Biochemist: A lone tyrosine stands out among the acidic and small residues of this mostly helical site. The target is a DUF2630 domain-containing protein from Ancylobacter, possibly just one domain of it, and the binder is a nanobody.

Target: MPKDRTMTDNPNLTDLLSELEAALEDHSYALHTARRPSLTLEDRLAIVRASRETWQRLVVARRALDEAVGVVC

Starting nanobody: QVQLQESGGGLVQAGGSLRLSCAASGRTFIIAFMGWFRKAPGKEREFVAAISVPRGTIYYADSVKGRFAFSRDNAKNTVYLQMNSLKPEDTAVYYCVARASFSGSLSTAENYDYWGQGTQVTVSS

Folding the sequences together gives this model.
Amino acid sequence: MPKDRTMTDNPNLTDLLSELEAALEDHSYALHTARRPSLTLEDRLAIVRASRETWQRLVVARRALDEAVGVVC
Amino acid sequence: QVQLQESGGGLVQAGGSLRLSCAASGRTFIIAFMGWFRKAPGKEREFVAAISVPRGTIYYADSVKGRFAFSRDNAKNTVYLQMNSLKPEDTAVYYCVARASFSGSLSTAENYDYWGQGTQVTVSS
């Protein structure tokens, strides 16, 4: 569990934005792969599983950024 | 369903260079990372380098940073490991590896689903 999620010093903001961008890139790749021609059902299921991993990373990255900037929801 | 084939191994004097190649073939639906591990006699399999397929970010083991360079040719579905300033301790069988999972340590051999047959690199003093 990260302990350095404050706004006051925040060298972490650049890192949090970079992590969000990486998570978006991974997730976009997984979804784009699903558009390849000639996928079998097994291929499509594997892509769905991978996209769940990339989605979870994206959710975590988004939440970490919100918490660091003090967004209360 | 993915087949990985290494080439470029051999015998070289210390201080020399070799370039390993790995061609991926077969039915690939999603690969998150490709990379290299090595196995020396009497040692565990050791992480060498990996690339994030979607992002292109390259990761190196500390023991090879500055000496080895990972690259890829997207048009040929091929990755390369340029090995410079080789030392006797680099002697090992080098394996091309790939994994479908985005999570888990890059340096843990059990996290890689696909392994090539390996290519021997021998560095003489």
């Amino acid at each position: 569990m990260p302990k350095d999620r404050t706004m006051t010093d925040n060298p972490n903001l650049t890192d949090l934005l970079s992590e969000l961008e990486a998570a978006l890139e991974d997730h976009s790749y997984a979804l784009h792969t699903a558009r390849r021609p000639s996928l079998t059902l097994e291929d499509r299921l594997a892509i769905v599983r991978a996209s769940r991993e990339t989605w979870q990373r994206l959710v975590v990255a988004r939440r970490a950024l919100d918490e660091a900037v003090g967004v209360v929801c | 369903q993915v087949q990985l084939q290494e080439s470029g191994g051999g015998l070289v004097q210390a201080g020399g260079s070799l370039r390993l190649s790995c061609a991926a073939s077969g039915r690939t639906f999603i690969i998150a990372f490709m990379g290299w591990f090595r196995k020396a006699p009497g040692k565990e399999r050791e992480f060498v380098a990996a690339i994030s397929v979607p992002r292109g970010t390259i990761y190196y083991a500390d023991s090879v940073k500055g000496r080895f360079a990972f690259s890829r040719d997207n048009a040929k579905n091929t990755v390369y490991l340029q090995m410079n300033s080789l030392k006797p301790e680099d002697t090992a069988v080098y394996y091309c590896v790939a994994r479908a999972s985005f999570s888990g340590s890059l340096s843990t051999a059990e996290n890689y689903d696909y392994w090539g047959q390996g290519t021997q690199v021998t560095v003489s003093s």

Structural biologist: That tyrosine is the target's Y29, and all three CDRs reach it. Numbering runs sequentially along each chain, with no antibody scheme. The structures and effects we discuss are a model's predictions, plausible but never measured.

Biochemist: The first mutant is S101G, in the binder's CDR3, where the serine hydrogen-bonds to target E53. What happens?

Structural biologist: The modelled interface is about as good as before, and the starting design remains the running best. Glycine only grazes E53, so that hydrogen bond seems dispensable.

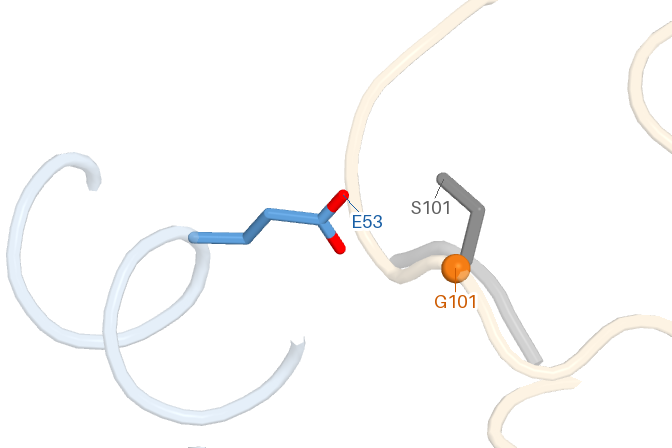
S101G beside target E53, with the old side chain gray, the new one orange and target residues blue. Dashes in these pictures mark polar contacts in a single prediction; the discussion ignores those that don't recur across predictions.

Biochemist: What about R27K, S52P and P54G together? In CDR1, R27 forms a salt bridge with target D43. In CDR2, S52 brushes target D26, while P54 rests on D26 and Y29.

Structural biologist: The modelled interface deteriorates sharply, with no reliable placement of the binder. Moving a proline could reshape CDR2, but I can't separate the three mutations.

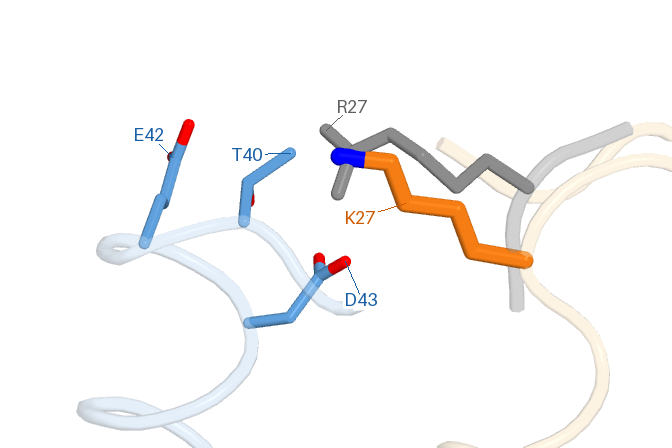
R27K, overlaid on the earlier pose, with target T40, E42 and D43.

Biochemist: Next come F29L, S52V and R55I. Binder F29 lies against target D43 and I47, its backbone bonded to R36. R55 runs along target A22, E25 and D26, forming a salt bridge with D26, though close to the positive R57.

Structural biologist: A large deterioration follows, and the binding mode becomes uncertain. Isoleucine cannot make that salt bridge, which may be part of the cost.

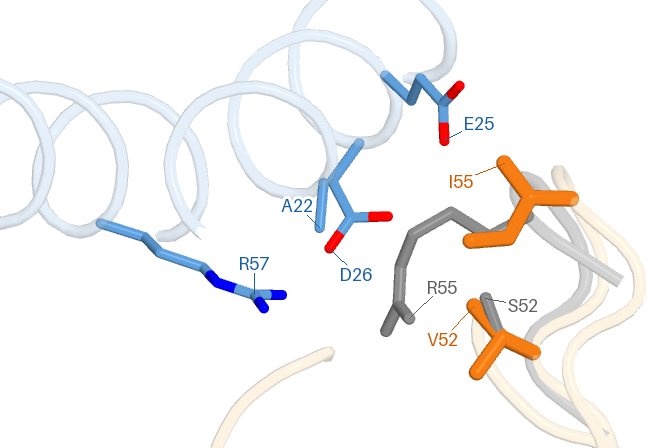
R55I and S52V, overlaid on the earlier pose, with target A22, E25, D26 and R57.

Biochemist: And F29L with I31F and R55L? The backbone of I31, in CDR1, hydrogen-bonds to target Y29.

Structural biologist: Again the modelled interface is much poorer, with no dependable pose. This mutant also lacks both the ring at binder position 29 and the charge at 55, so I31F can't be judged from it.

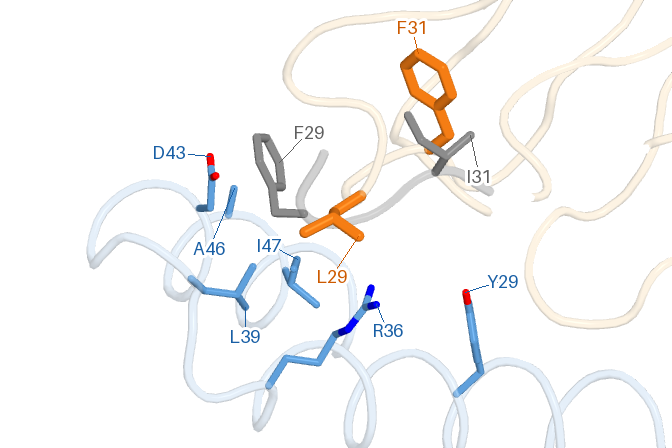
F29L and I31F with target Y29, R36, L39, D43, A46 and I47.

Biochemist: How about F33Y with S52N? F33, in CDR1, has no lasting target contact, and S52 only skims target D26.

Structural biologist: The modelled interface improves, making this the running best. N52 hydrogen-bonds to target D26, while binder Y33 still makes no consistent contact. Binder I30 also gains packing on target I47, and S103 a hydrogen bond to target E53. Asparagine's longer reach toward the carboxylate is a plausible reason, though neither mutation appears alone.

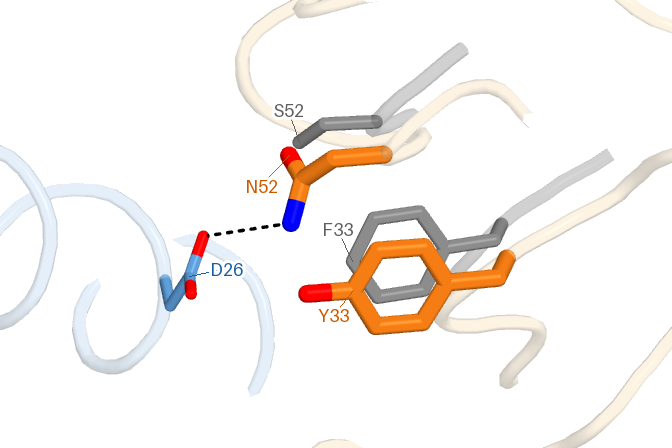
S52N and F33Y with target D26.

Biochemist: On that background, take I30S with F102Y. I30, in CDR1, nestles among target Y29, A30, T33, A46, I47 and A50. F102, in CDR3, covers target D26, Y29, A50 and T54, with a backbone hydrogen bond to E53.

Structural biologist: The modelled interface deteriorates badly, and no trustworthy pose emerges. Both mutations add polarity against a largely nonpolar surface, so either could be responsible.

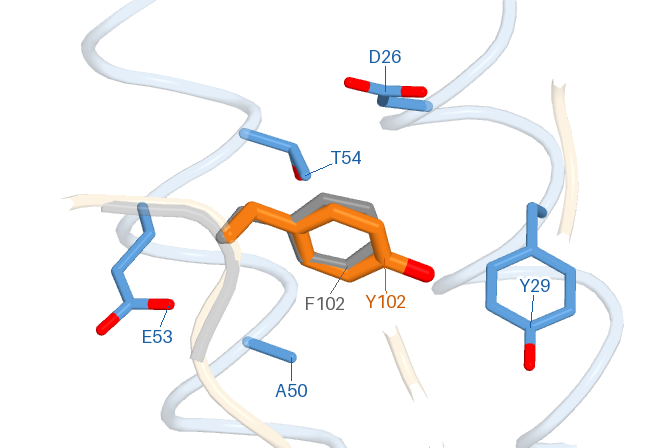
F102Y, overlaid on the earlier pose, with target D26, Y29, A50, E53 and T54.

Biochemist: What does S101R do by itself, replacing the serine bonded to target E53?

Structural biologist: It brings a steep deterioration and leaves the binder's position unresolved. Arginine might look like a partner for glutamate, but since glycine is tolerated, I suspect space matters more here than charge.

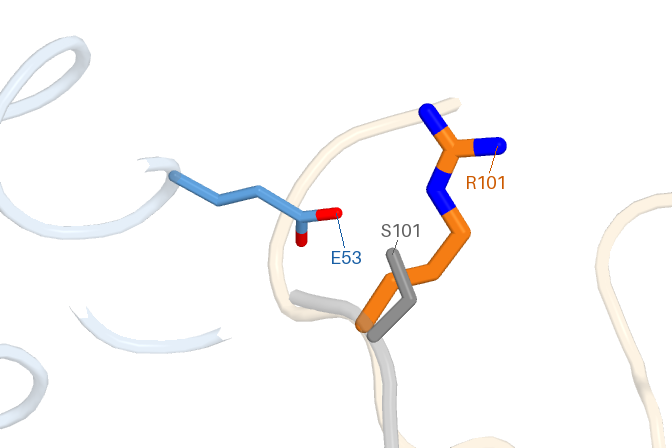
S101R beside target E53.

Biochemist: Now I30F and P54Q, changing the isoleucine in that nonpolar patch and the proline against target D26 and Y29?

Structural biologist: The modelled interface deteriorates. F30 keeps the isoleucine's partners except target A46, and Q54 touches Y29 but no longer D26. Binder F29 loses its backbone bond to target R36, although S103 gains one to E53. A bulkier ring or a looser CDR2 might explain the setback.

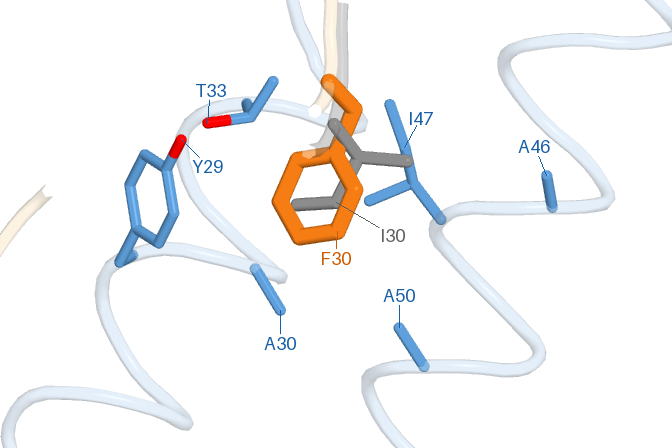
I30F with target Y29, A30, T33, A46, I47 and A50.

Biochemist: Then R55K alone, at the salt bridge to target D26?

Structural biologist: The deterioration is severe, with no convincing docked arrangement. Lysine keeps the charge, so the site probably needs arginine's reach or its flat guanidinium group, which can donate several hydrogen bonds.

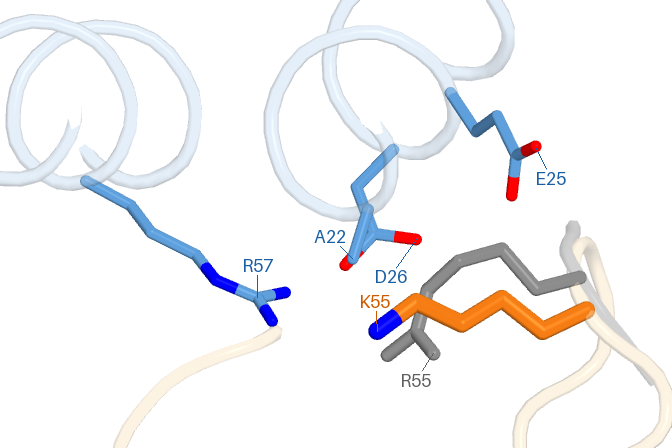
R55K with target A22, E25, D26 and R57.

Biochemist: What of S105D? That CDR3 serine has no regular contact with the target.

Structural biologist: With it the modelled interface improves, and this mutant becomes the running best. The aspartate makes no regular contact either, so contacts don't explain the gain. An effect on the loop's shape is only a guess.

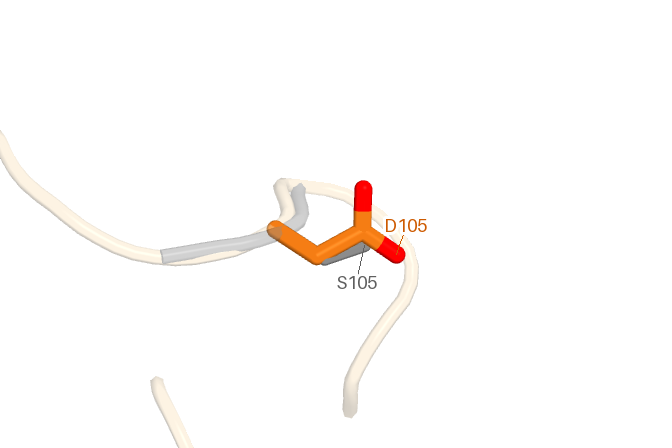
S105D, with no target residue near enough to be drawn.

Biochemist: From there, I30L, at the isoleucine that spans the target from Y29 to A50?

Structural biologist: The modelled interface deteriorates markedly. Leucine retains only target I47. Binder I31, V53 and F102 all lose hold of target Y29, while binder F29 picks up T33, R36 and L39. The two side chains are isomers, so branching presumably matters to how this loop sits.

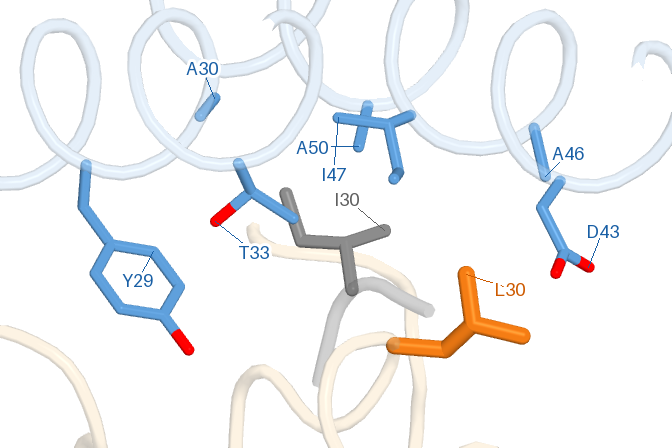
I30L with target Y29, A30, T33, D43, A46, I47 and A50.

Biochemist: Consider I31F with F102V. Both original residues contact target Y29, I31 through its backbone and F102 by packing.

Structural biologist: That pair makes the modelled interface far worse, and the pose is in doubt. Valine may be too small to cover the surface beneath F102, but its effect isn't isolated.

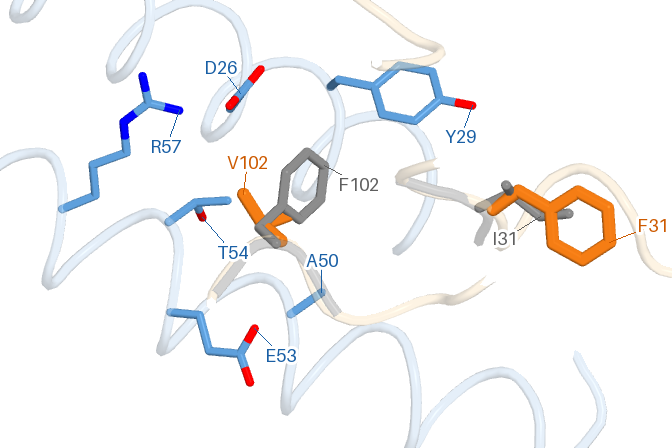
F102V and I31F with target D26, Y29, A50, E53, T54 and R57.

Biochemist: And I31F paired with S101Y, changing the residues that bond to target Y29 and E53?

Structural biologist: The modelled interface deteriorates heavily, without a credible pose. Tyrosine, like arginine, may be too large for binder position 101, though I31F could contribute.

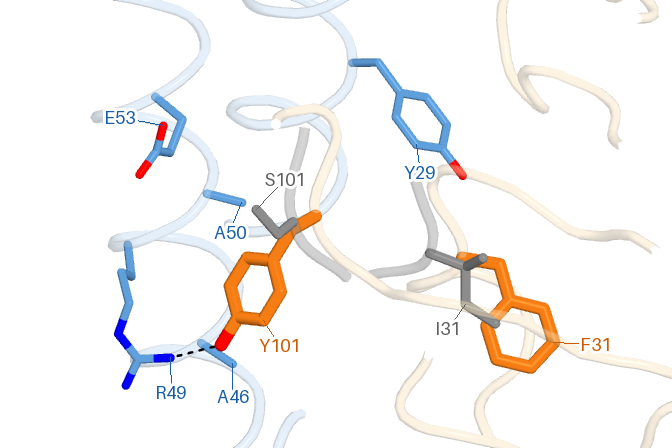
S101Y and I31F with target Y29, A46, R49, A50 and E53.

Biochemist: Next, three CDR3 mutations: A100R, S101N and S103D. A100 lightly touches target A50 and E53, and both serines hydrogen-bond to E53, with S103 also leaning on it.

Structural biologist: There is a major deterioration, and the binder finds no clear placement. Two small residues grow, and an aspartate arrives beside a glutamate. Crowding and charge repulsion are both possible.

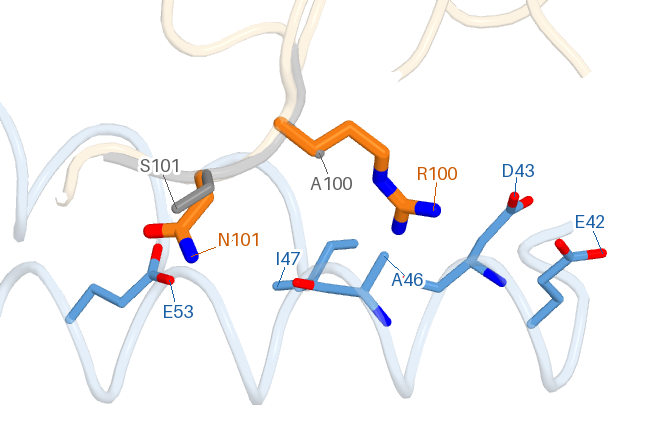
A100R and S101N, overlaid on the earlier pose, with target E42, D43, A46, I47 and E53.

Biochemist: What about R55P with F102I, replacing two residues that both lie against target D26?

Structural biologist: The modelled interface falls far below the running best, with no reliable pose. Proline forfeits the salt bridge and constrains the backbone, while isoleucine lacks a flat ring. Either might be enough.

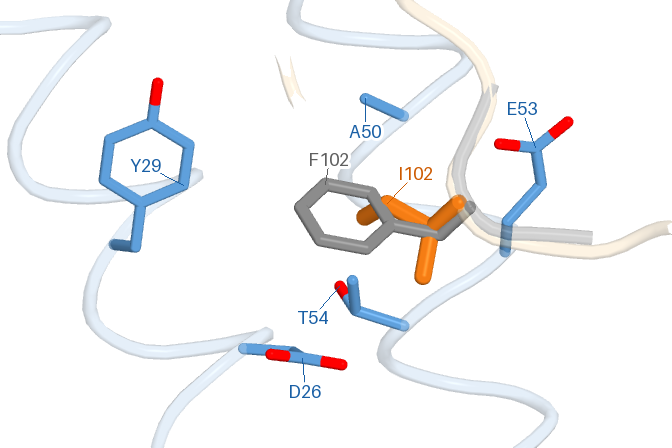
F102I, overlaid on the earlier pose, with target D26, Y29, A50, E53 and T54.

Biochemist: Suppose those two become R55F and F102N, alongside T28V? T28, in CDR1, makes only glancing contact with target R36 and D43.

Structural biologist: Here the modelled interface deteriorates greatly, and the docking is unresolved. A nonpolar ring replaces the acid's partner and a polar amide replaces the packing ring, both likely mismatches. T28V's share is unknown.

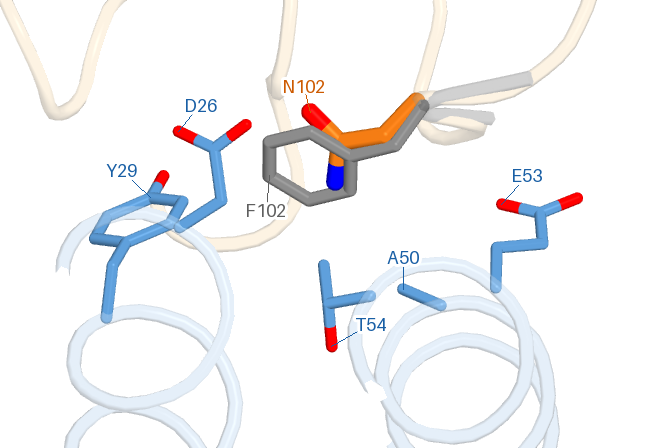
F102N, overlaid on the earlier pose, with target D26, Y29, A50, E53 and T54.

Biochemist: How does F102Y fare alone, adding a hydroxyl to the ring that sits on target D26, Y29, A50 and T54?

Structural biologist: The modelled interface deteriorates substantially. Y102 keeps D26, A50, T54 and the backbone bond to E53, but loses Y29. Binder I30 leaves target Y29, A30 and T33, while binder F29 gains T33, L39 and I47. The hydroxyl may be hard to accommodate, shifting the neighbouring CDR1.

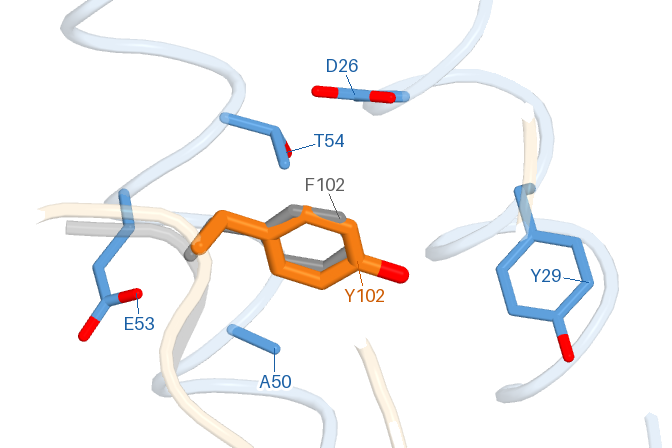
F102Y with target D26, Y29, A50, E53 and T54.

Biochemist: And F102Y combined with T28Y, near target R36 and D43, and R55V, at the D26 salt bridge?

Structural biologist: The deterioration is large, and no pose can be trusted. F102Y is already costly alone, and valine cannot pair with an acid, so this says little about T28Y.

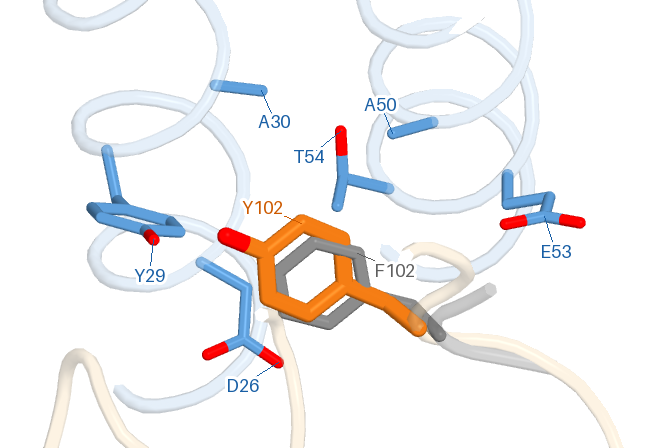
F102Y, overlaid on the earlier pose, with target D26, Y29, A30, A50, E53 and T54.

Biochemist: Take I31F, A100S and S103A. I31 has its backbone bond to target Y29, A100 skims A50 and E53, and S103 both packs against and hydrogen-bonds to E53.

Structural biologist: The modelled interface improves, giving a new running best. F31 only grazes target Y29, S100 brushes A46 and A50, and A103 still rests on E53 without the hydrogen bond. Binder F29 now makes a backbone bond to target Y29, and R27 packs along target E42 and D43, while I30 lets go of Y29, A30 and T33. CDR1 seems to settle differently, but no single mutation can take the credit. I31F is evidently tolerable in this company.

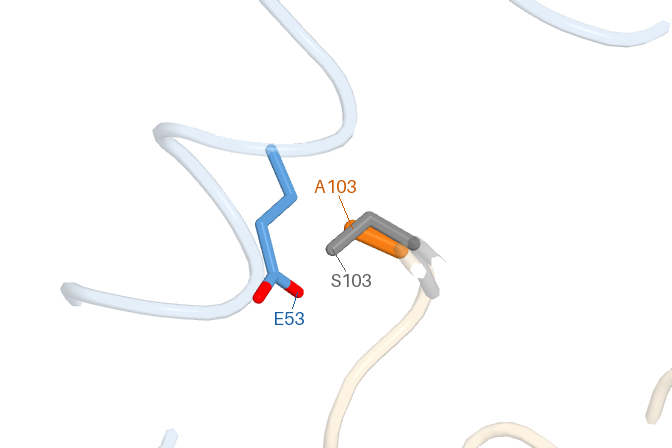
S103A beside target E53.

Biochemist: Which design is best overall?

Structural biologist: That one, carrying I31F, F33Y, S52N, A100S, S103A and S105D. Its modelled interface is far better than the starting design's and is confidently predicted, although real binding is unknown.

Final nanobody: QVQLQESGGGLVQAGGSLRLSCAASGRTFIFAYMGWFRKAPGKEREFVAAINVPRGTIYYADSVKGRFAFSRDNAKNTVYLQMNSLKPEDTAVYYCVARSSFAGDLSTAENYDYWGQGTQVTVSS

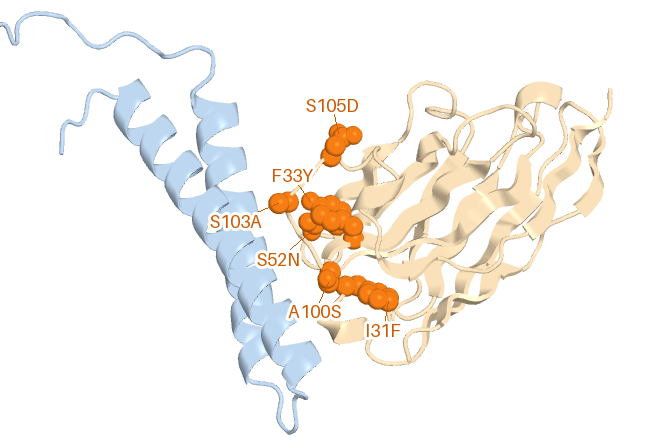
The whole final complex, with the target pale blue, the binder pale orange and side chains that differ from the start as orange spheres.

Biochemist: So what does this target want from a binder?

Structural biologist: The predictions favor arginines facing its acidic patches: binder R55 at target D26, and R27, never mutated alone, at E42 and D43. Binder N52 adds a hydrogen bond to D26. They favor phenylalanine at binder 102, over target D26, A50 and T54, with its backbone bonded to E53. Binder P54 rests on target D26 and Y29, and binder F29 on R36, L39 and D43, though these two change only alongside other mutations.

Near target E53, the predictions favor small side chains at binder 100, 101 and 103, where size seems to matter more than hydroxyl bonds. They also favor aspartate at 105, for reasons the contacts don't reveal. Isoleucine looks safest at binder 30, even though its packing recedes in the final design.

They count against bulk at 101 and, above all, against swaps that look harmless: lysine at 55, leucine at 30 and tyrosine at 102 each make the modelled interface much worse on their own.